Fitting a nanobody to a thioesterase domain-containing protein

How does a binder grip a surface where charged and greasy groups lie side by side? This site, on a thioesterase domain-containing protein from the Terrabacteria group, combines an exposed strand, helices bearing hydrophobic side chains, and loops carrying both acids and bases. All structures and binding effects described here come from computational prediction, not laboratory tests.

The target sequence is: MKGRETFVDISSAEIVEQINTTREGSVWEILDIKLLSAEKDRVVATMPIGPNHRQQVGYLHGGISVVLAESLASLGTVLNIDASRQMAFGLEINANHLRPKREGQLTGVATPIHRGRTTHVWEIKISDENDKLVCVSRCTVAVVDRPPDNGNPFEKKLPSFG

The starting binder, a 126-residue nanobody, is: QVQLVESGGGLVQAGGSLRLSCAVSGRKVNRLSFGWFRQAPGKEREFVAGIQGLGVARYVADSAKGRFTISRDNAKNSVYLQMDSLKPEDTALYYCAASERLGGIRVSRPSEYDYWGQGTQVTVSS

Structure prediction before any mutation:
């Protein structure tokens, strides 16, 4: 059939460079999230703890850890689908906050629990600079078919990252 | 303001190789998604290869599978189409196209693209 295309994988190094150079105007820039590795079964990023990450009394806000966790699960899902034909949306995220922090650097590691046709489930472990576990999260990402072209105008030109 | 200028076309013998370039001005190449399209006389414009801006996916038309590769060079702010094992049926005017959407575009659909170059001619002799 004319016009059919074949999906071709991109290396982790290329993904890392591309993601880290396109953070402007996104929560990745605001929170200084930096991607370290992007494999289909393991996504790794860092995030420092500074003024933009703290709650009113100076501790790392637990919700900010959740932002890191969901970002990694979303990217992991996109790496495992054909993004020209499918979309990924966060469906549910839960988290247990295991260690208070005021400063330092966090490393989040996302690994898949389930990569199904319509749902992907990820586990995210976030550790500090001393390898102490700070947060454990589980994120469910929905995978849906893209609507037809010329359909809903709210769907056109929307980002595919959820 | 975004402008795309293709180059690198020319006459080449069947079985040969050619590398097309798309120089991008007015925007950093890592802020756009790209596609290469071609049009032969009397034919409809057809998709050749595409890359989404976040760099998580590349695509190639079945007619070019194993022969053509799309890539980006952030330092030179350019997009390339490496064409190997060229055939006479690859003869066409080749266009670079860019989209503001960084991901989740149907790369083979011309309607997904906001900016187009003027094209560069590729002629493959038998």
């Amino acid at each position: 059939m004319k016009g059919r295309e074949t999906f071709v994988d991109i290396s982790s190094a290329e993904i890392v460079e591309q993601i880290n150079t396109t953070r402007e105007g996104s929560v990745w820039e605001i929170l200084d999230i930096k991607l370290l590795s992007a494999e289909k079964d393991r996504v790794v990023a860092t995030m420092p703890i500074g003024p933009n990450h703290r709650q009113q009394v100076g501790y790392l806000h637990g919700g900010i850890s959740v932002v890191l966790a969901e970002s990694l699960a979303s990217l992991g899902t996109v790496l495992n689908i054909d993004a020209s034909r499918q979309m990924a949306f966060g469906l549910e995220i839960n988290a247990n906050h295991l260690r208070p922090k005021r400063e330092g650097q966090l490393t989040g590691v996302a690994t898949p629990i389930h990569r199904g046709r319509t749902t992907h489930v990820w586990e995210i472990k976030i550790s500090d600079e001393n390898d102490k576990l700070v947060c454990v999260s589980r994120c469910t990402v929905a995978v849906v078919d893209r609507p037809p072209d010329n359909g809903n105008p709210f769907e056109k030109k929307l980002p595919s990252f959820g | 303001q975004v402008q795309l200028v293709e180059s690198g076309g020319g006459l080449v013998q069947a079985g040969g190789s050619l590398r097309l370039s798309c120089a991008v001005s007015g925007r950093k190449v890592n802020r756009l998604s790209f596609g290469w399209f071609r049009q032969a006389p009397g034919k409809e414009r057809e998709f050749v290869a595409g890359i989404q801006g976040l760099g998580v996916a590349r695509y190639v038309a079945d007619s070019a599978k194993g022969r053509f590769t799309i890539s980006r060079d952030n330092a030179k702010n350019s997009v390339y189409l490496q064409m190997d094992s060229l055939k006479p049926e690859d003869t066409a005017l080749y266009y670079c196209a860019a989209s503001e959407r960084l991901g989740g575009i149907r790369v083979s659909r011309p309607s997904e693209y906001d900016y187009w170059g003027q094209g560069t001619q590729v002629t493959v002799s038998s």

Numbering runs sequentially along each chain, not by an antibody scheme. Initially, the binder's CDR2 loop and adjoining framework pair with the target strand around T6 and V8. CDR1 meets the target helix around T21, and CDR3 lies along the target loop from R146 to D149. Each step mutates the best design so far.

Does Y59I+R106Y bring stronger predicted binding than the starting design? No, the two are about equal. In CDR2, isoleucine loses the tyrosine's hydrogen bonds to target D82 and S84. In CDR3, the new tyrosine rests against target S84, R85 and R146, making backbone hydrogen bonds. Gain may offset loss, but neither mutation is tested alone, and neither is kept.

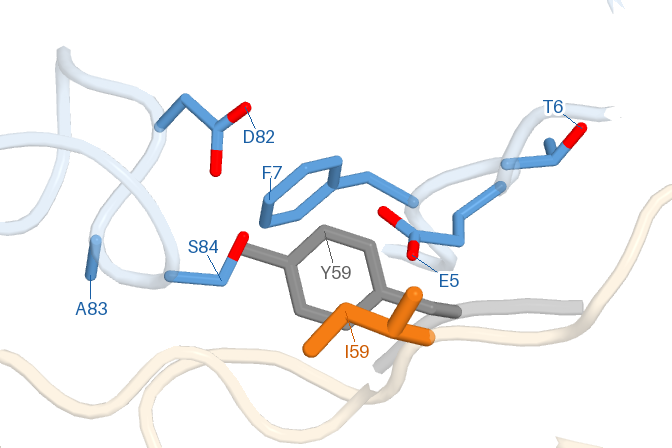
Y59I, with the old side chain gray, the new one orange, and target residues including F7, D82 and S84 blue. The close-ups each come from a single predicted structure, whose polar contacts are dashed; the discussion ignores those that don't recur across predictions.

Does the I105E variant lose predicted affinity? Yes, it does. This CDR3 isoleucine only grazes target A83, S84 and R146, yet with glutamate the binder cannot be placed reliably. Such light contacts do not explain the loss.

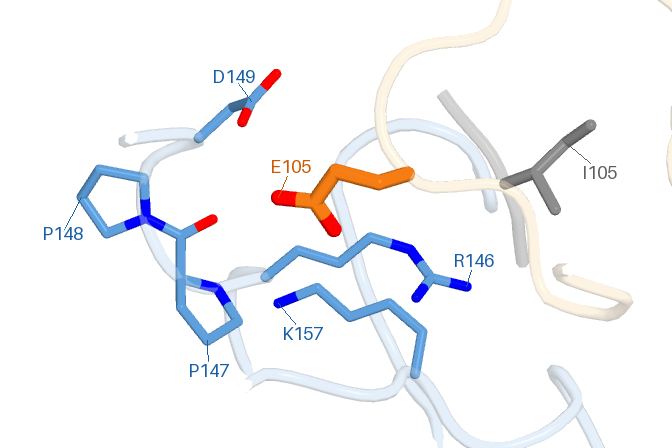
I105E beside target R146, P148 and D149.

Is Y59F worth making? Probably not; binding is predicted to fall. The modelled complex is too uncertain to inspect, but phenylalanine lacks the tyrosine's hydroxyl, so losing the hydrogen bonds to target D82 and S84 is a plausible cause.

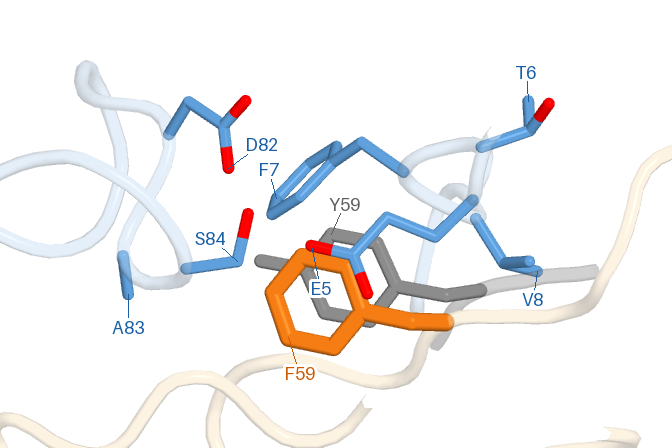
Y59F among target F7, D82 and S84.

Say we put R106F into the binder: gain, loss, or no real change? No real change is predicted. The ring lies against target S84, R85 and R146, while a hydrogen bond to the target's P147 backbone disappears, as does the salt bridge from binder R109 to target D149. The trade appears even, and arginine stays.

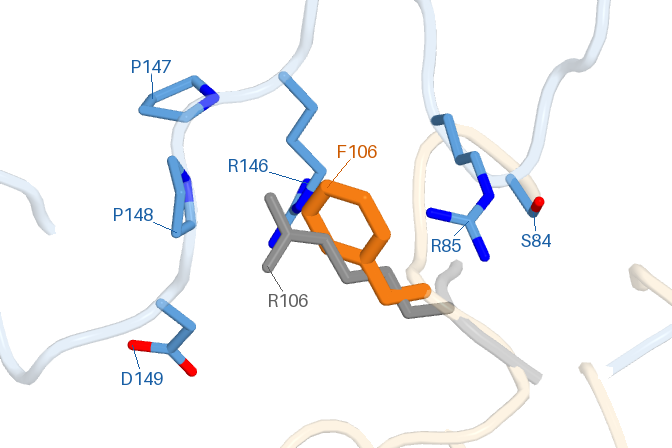
R106F with target S84, R85, R146 and P147.

True or false: R101N would outperform the best design so far. True, it is predicted to bind better. The CDR3 arginine sits near the target's R146, positive beside positive, whereas the neutral asparagine makes no lasting contact. Relief of repulsion is the likely benefit, and R101N is carried forward.

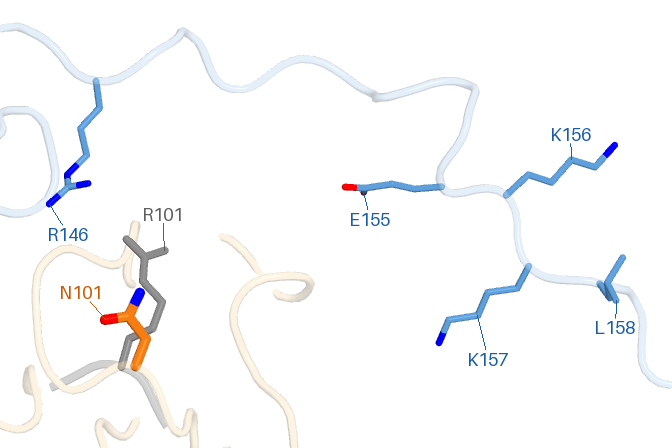
R101N near target R146, E155 and K157.

Does I105Q+R109N strengthen binding further? No, predicted binding weakens. In CDR3, glutamine brushes target S84 just as isoleucine does, while asparagine reduces the salt bridge with target D149 to a hydrogen bond. Either could be responsible, though the result echoes the earlier polar replacement of binder I105.

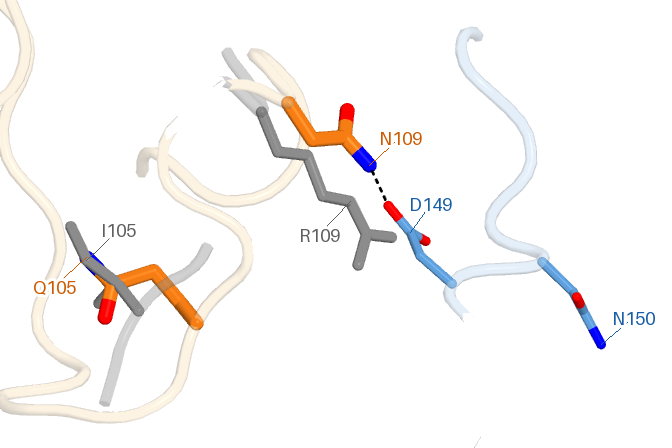
I105Q+R109N with target D149 and N150.

With R101N in place, does the Y59F variant lose affinity? Yes, a loss is predicted. The ring still touches target E5, F7 and S84, but its hydrogen bonds to D82 and the S84 backbone vanish, along with binder R109's salt bridge. Since the packing survives, the hydroxyl seems to matter.

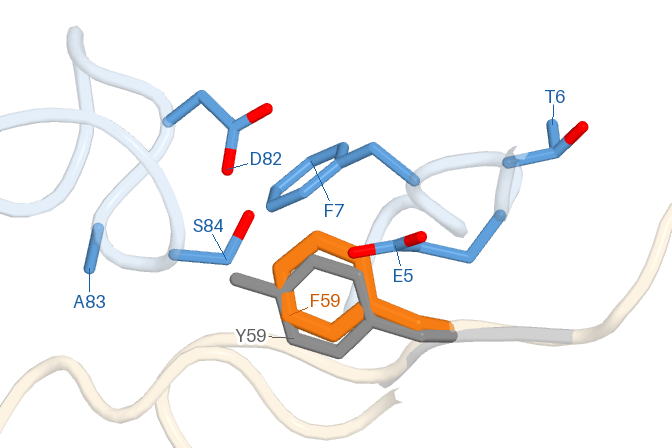
Y59F beside target E5, F7, D82 and S84.

Is R109Y worth a try? Not for binding; no change is expected. Tyrosine stays against target D149 without pairing charges, and binder R106 gains contact with target R146. The salt bridge therefore looks dispensable, although R109 is retained.

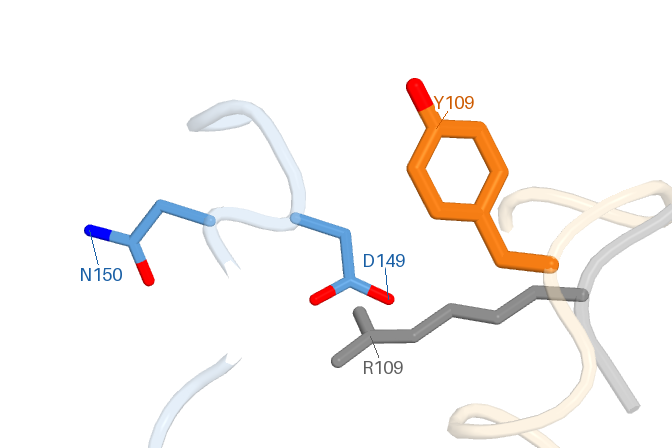
R109Y next to target D149 and N150.

Suppose we introduce L54I: gain, loss, or neither? A loss is predicted. This CDR2 leucine leans on target T22, whereas isoleucine only skims target Q18, I19 and F161. The side chains are the same size, so branching nearer the backbone may fit this spot poorly.

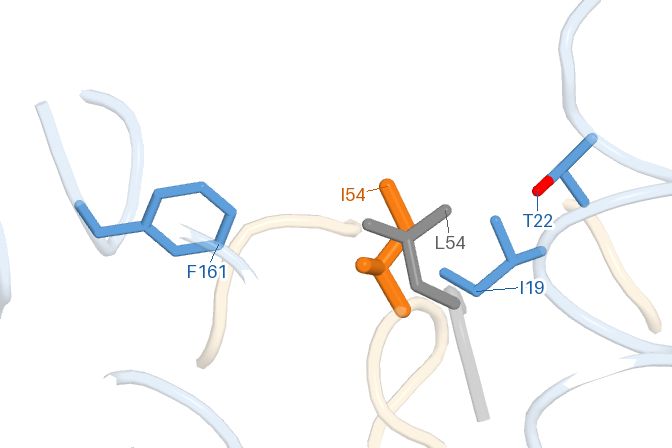
L54I with target I19, T22 and F161.

True or false: G55I would beat the best design so far. True, computed binding improves. Glycine has no side chain to offer, but isoleucine reaches from CDR2 into the hydrophobic patch of target I10, I15, V78 and L79. Covering that patch probably drives the gain, though the binder also shifts. Its R31 now meets target T22 and its R58 backbone bonds to target D9, while some contacts lapse, including binder R109's salt bridge. G55I joins R101N.

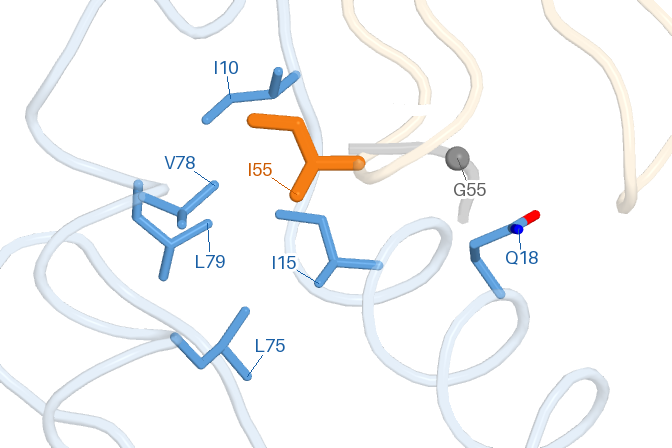
G55I among target I10, I15, V78 and L79.

Does S111N bring about tighter binding? No, the prediction matches the best design so far. Both small polar side chains form a hydrogen bond from CDR3 to target D149, so they appear interchangeable. Serine stays.

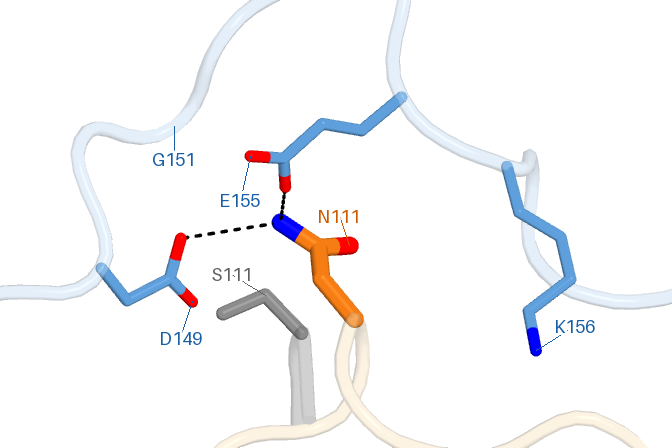
S111N near target D149 and E155.

Does the G103R variant lose affinity? No, predicted affinity is preserved. This CDR3 glycine lies at the fringe of target A83 and S84, and arginine finds no stable partner. The added length and charge apparently go unused, and the mutation is dropped.

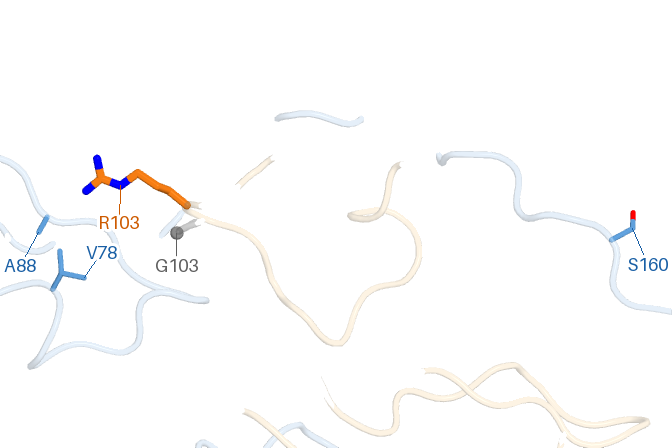
G103R with target V78, A88 and S160.

Would N30H+Y59Q be worthwhile? Probably not; binding is predicted to fall sharply. In CDR1, histidine loses the hydrogen bond to target T21. Glutamine at 59 keeps contact with target F7 but gives up E5, T6 and the bond to D82, and neighboring binder R58 lets go of target D9. The damage fits the earlier sensitivity of Y59, but cannot be assigned to one mutation.

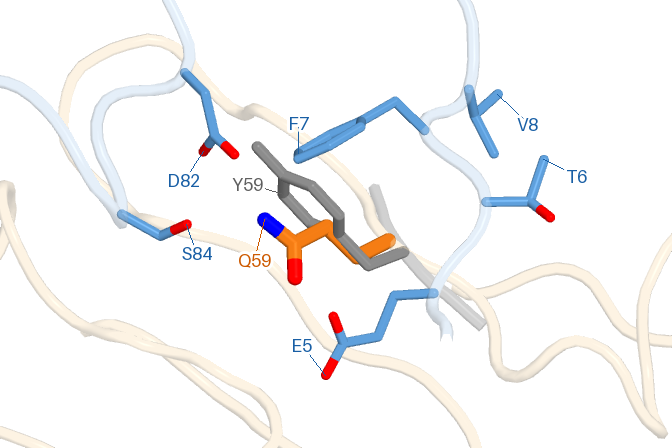
Y59Q among target E5, T6, F7 and D82.

Say we engineer in Q52L+L54A: gain, loss, or no real change? A gain is predicted. In CDR2, leucine settles against target A83 and S84, where glutamine hardly reaches, while position 54 remains peripheral. Binder Y59 and V107 also gain hydrogen bonds to target S84. The contacts point toward the leucine, but this step cannot separate the mutations. Both are carried forward.

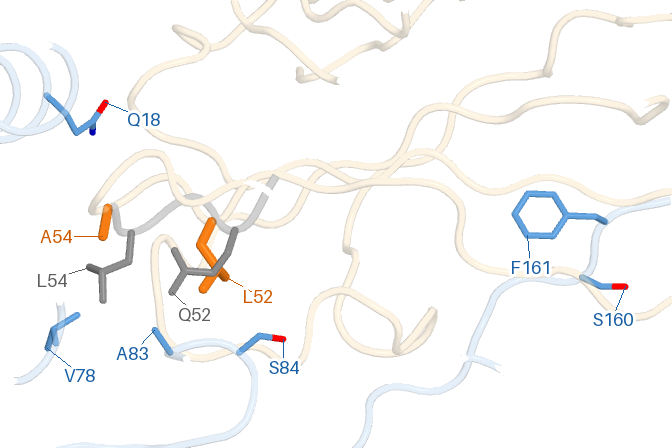
Q52L+L54A with target Q18, A83 and S84.

True or false: E100R+S108D would outperform the best design so far. False, a tie is predicted. In CDR3, position 100 makes no lasting contact with either charge. Aspartate at 108 trades a hydrogen bond to target E5 for a salt bridge to target R85, but sits close to E5's negative charge. Neither mutation is kept.

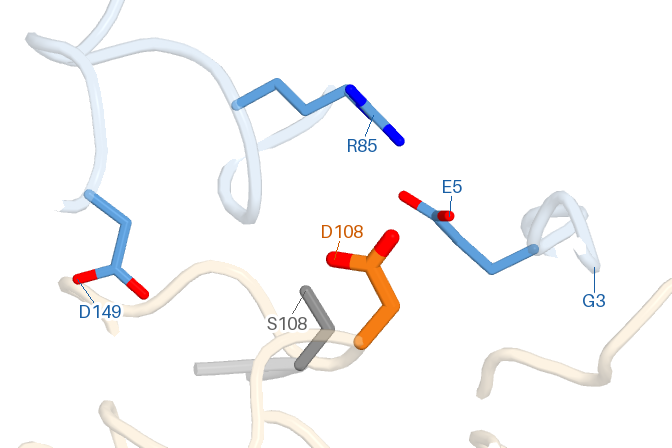
S108D near target E5 and R85.

Does S108D alone give stronger binding? No, predicted binding is about the same. The same attraction to target R85 and repulsion from target E5 appear, and plausibly cancel. This also suggests that E100R contributes little. Serine remains.

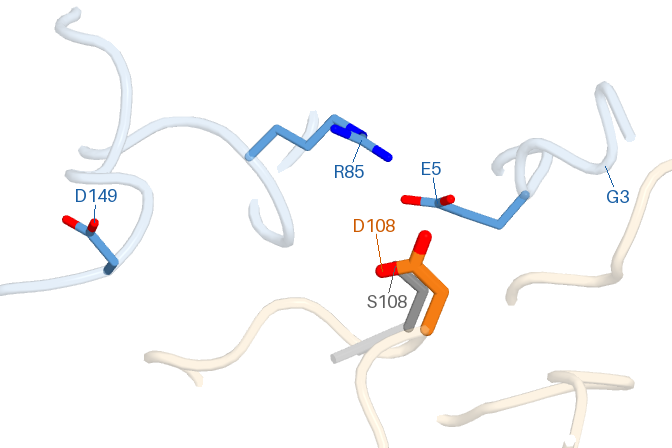
S108D with target G3, E5, R85 and D149.

Does S111N cost affinity in the present design? No, affinity is expected to hold. Serine now has no regular target partner, and asparagine only grazes target E155. The position seems marginal, and the mutation is left out.

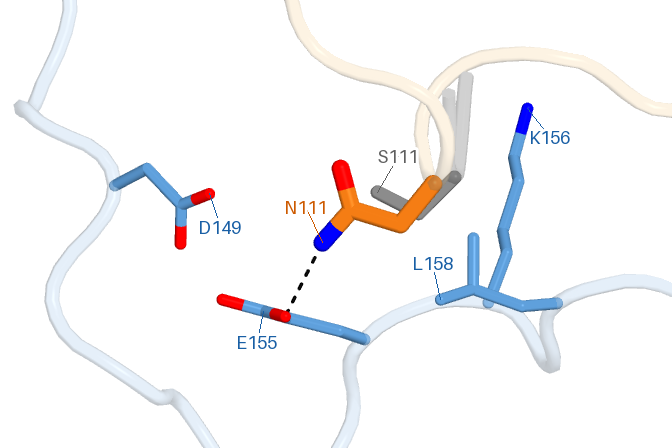
S111N beside target D149, E155 and K156.

Is L52S worth making? Probably not; weaker binding is predicted. The short polar serine abandons target A83 and S84, and the hydrogen bonds from binder Y59 and V107 to S84 go too. This isolates position 52 and suggests that leucine both supplies packing and steadies nearby bonds.

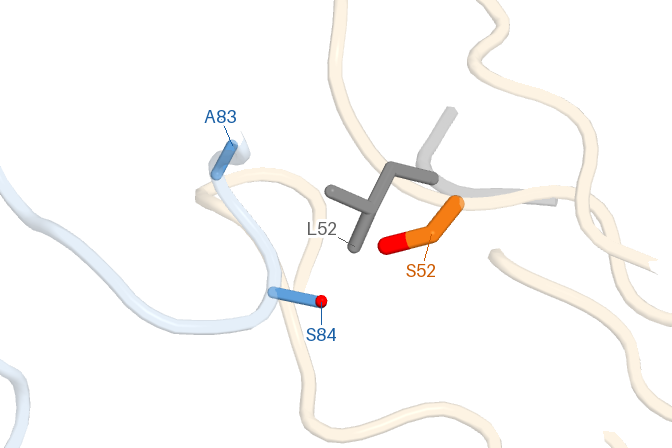
L52S with target A83 and S84.

The best design overall carries Q52L+L54A+G55I+R101N. It is predicted to bind far better than the start, with a confidently modelled interface.

Its sequence is: QVQLVESGGGLVQAGGSLRLSCAVSGRKVNRLSFGWFRQAPGKEREFVAGILGAIVARYVADSAKGRFTISRDNAKNSVYLQMDSLKPEDTALYYCAASENLGGIRVSRPSEYDYWGQGTQVTVSS

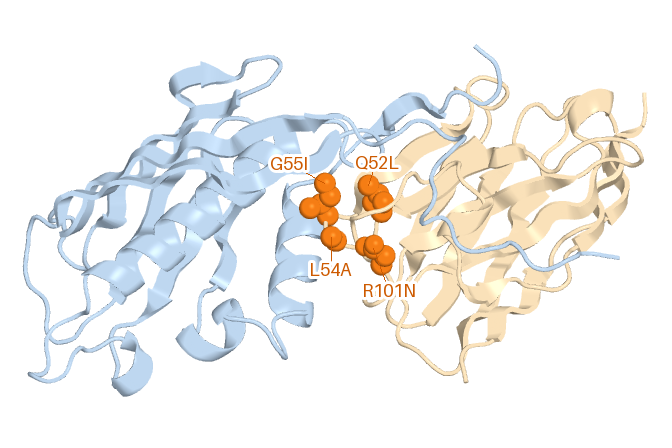
The whole final complex, with the target pale blue, the binder pale orange, and side chains that differ from the start as orange spheres.

So what does this target want? The predictions favor an interface centered on CDR2 and the adjoining framework, with the backbones of binder R58, V60 and D62 bonded along the target from R4 to D9. They favor hydrophobic side chains at binder positions 52 and 55: leucine against target A83 and S84, and isoleucine against target V78 and L79. At 59 they favor tyrosine, whose ring meets target F7 and whose hydroxyl can reach D82 and S84. Binder N30 adds polar contacts to the target helix, alanine is accommodated at 54, and neutral asparagine is preferred to arginine at 101, near target R146.

The tested changes at binder positions 100, 103, 106, 108 and 111 offer no clear predicted benefit, and a salt bridge from 109 seems optional. The predictions argue against removing the hydroxyl at 59, and against serine at 52, isoleucine at 54, and glutamate, or perhaps other polar side chains, at 105.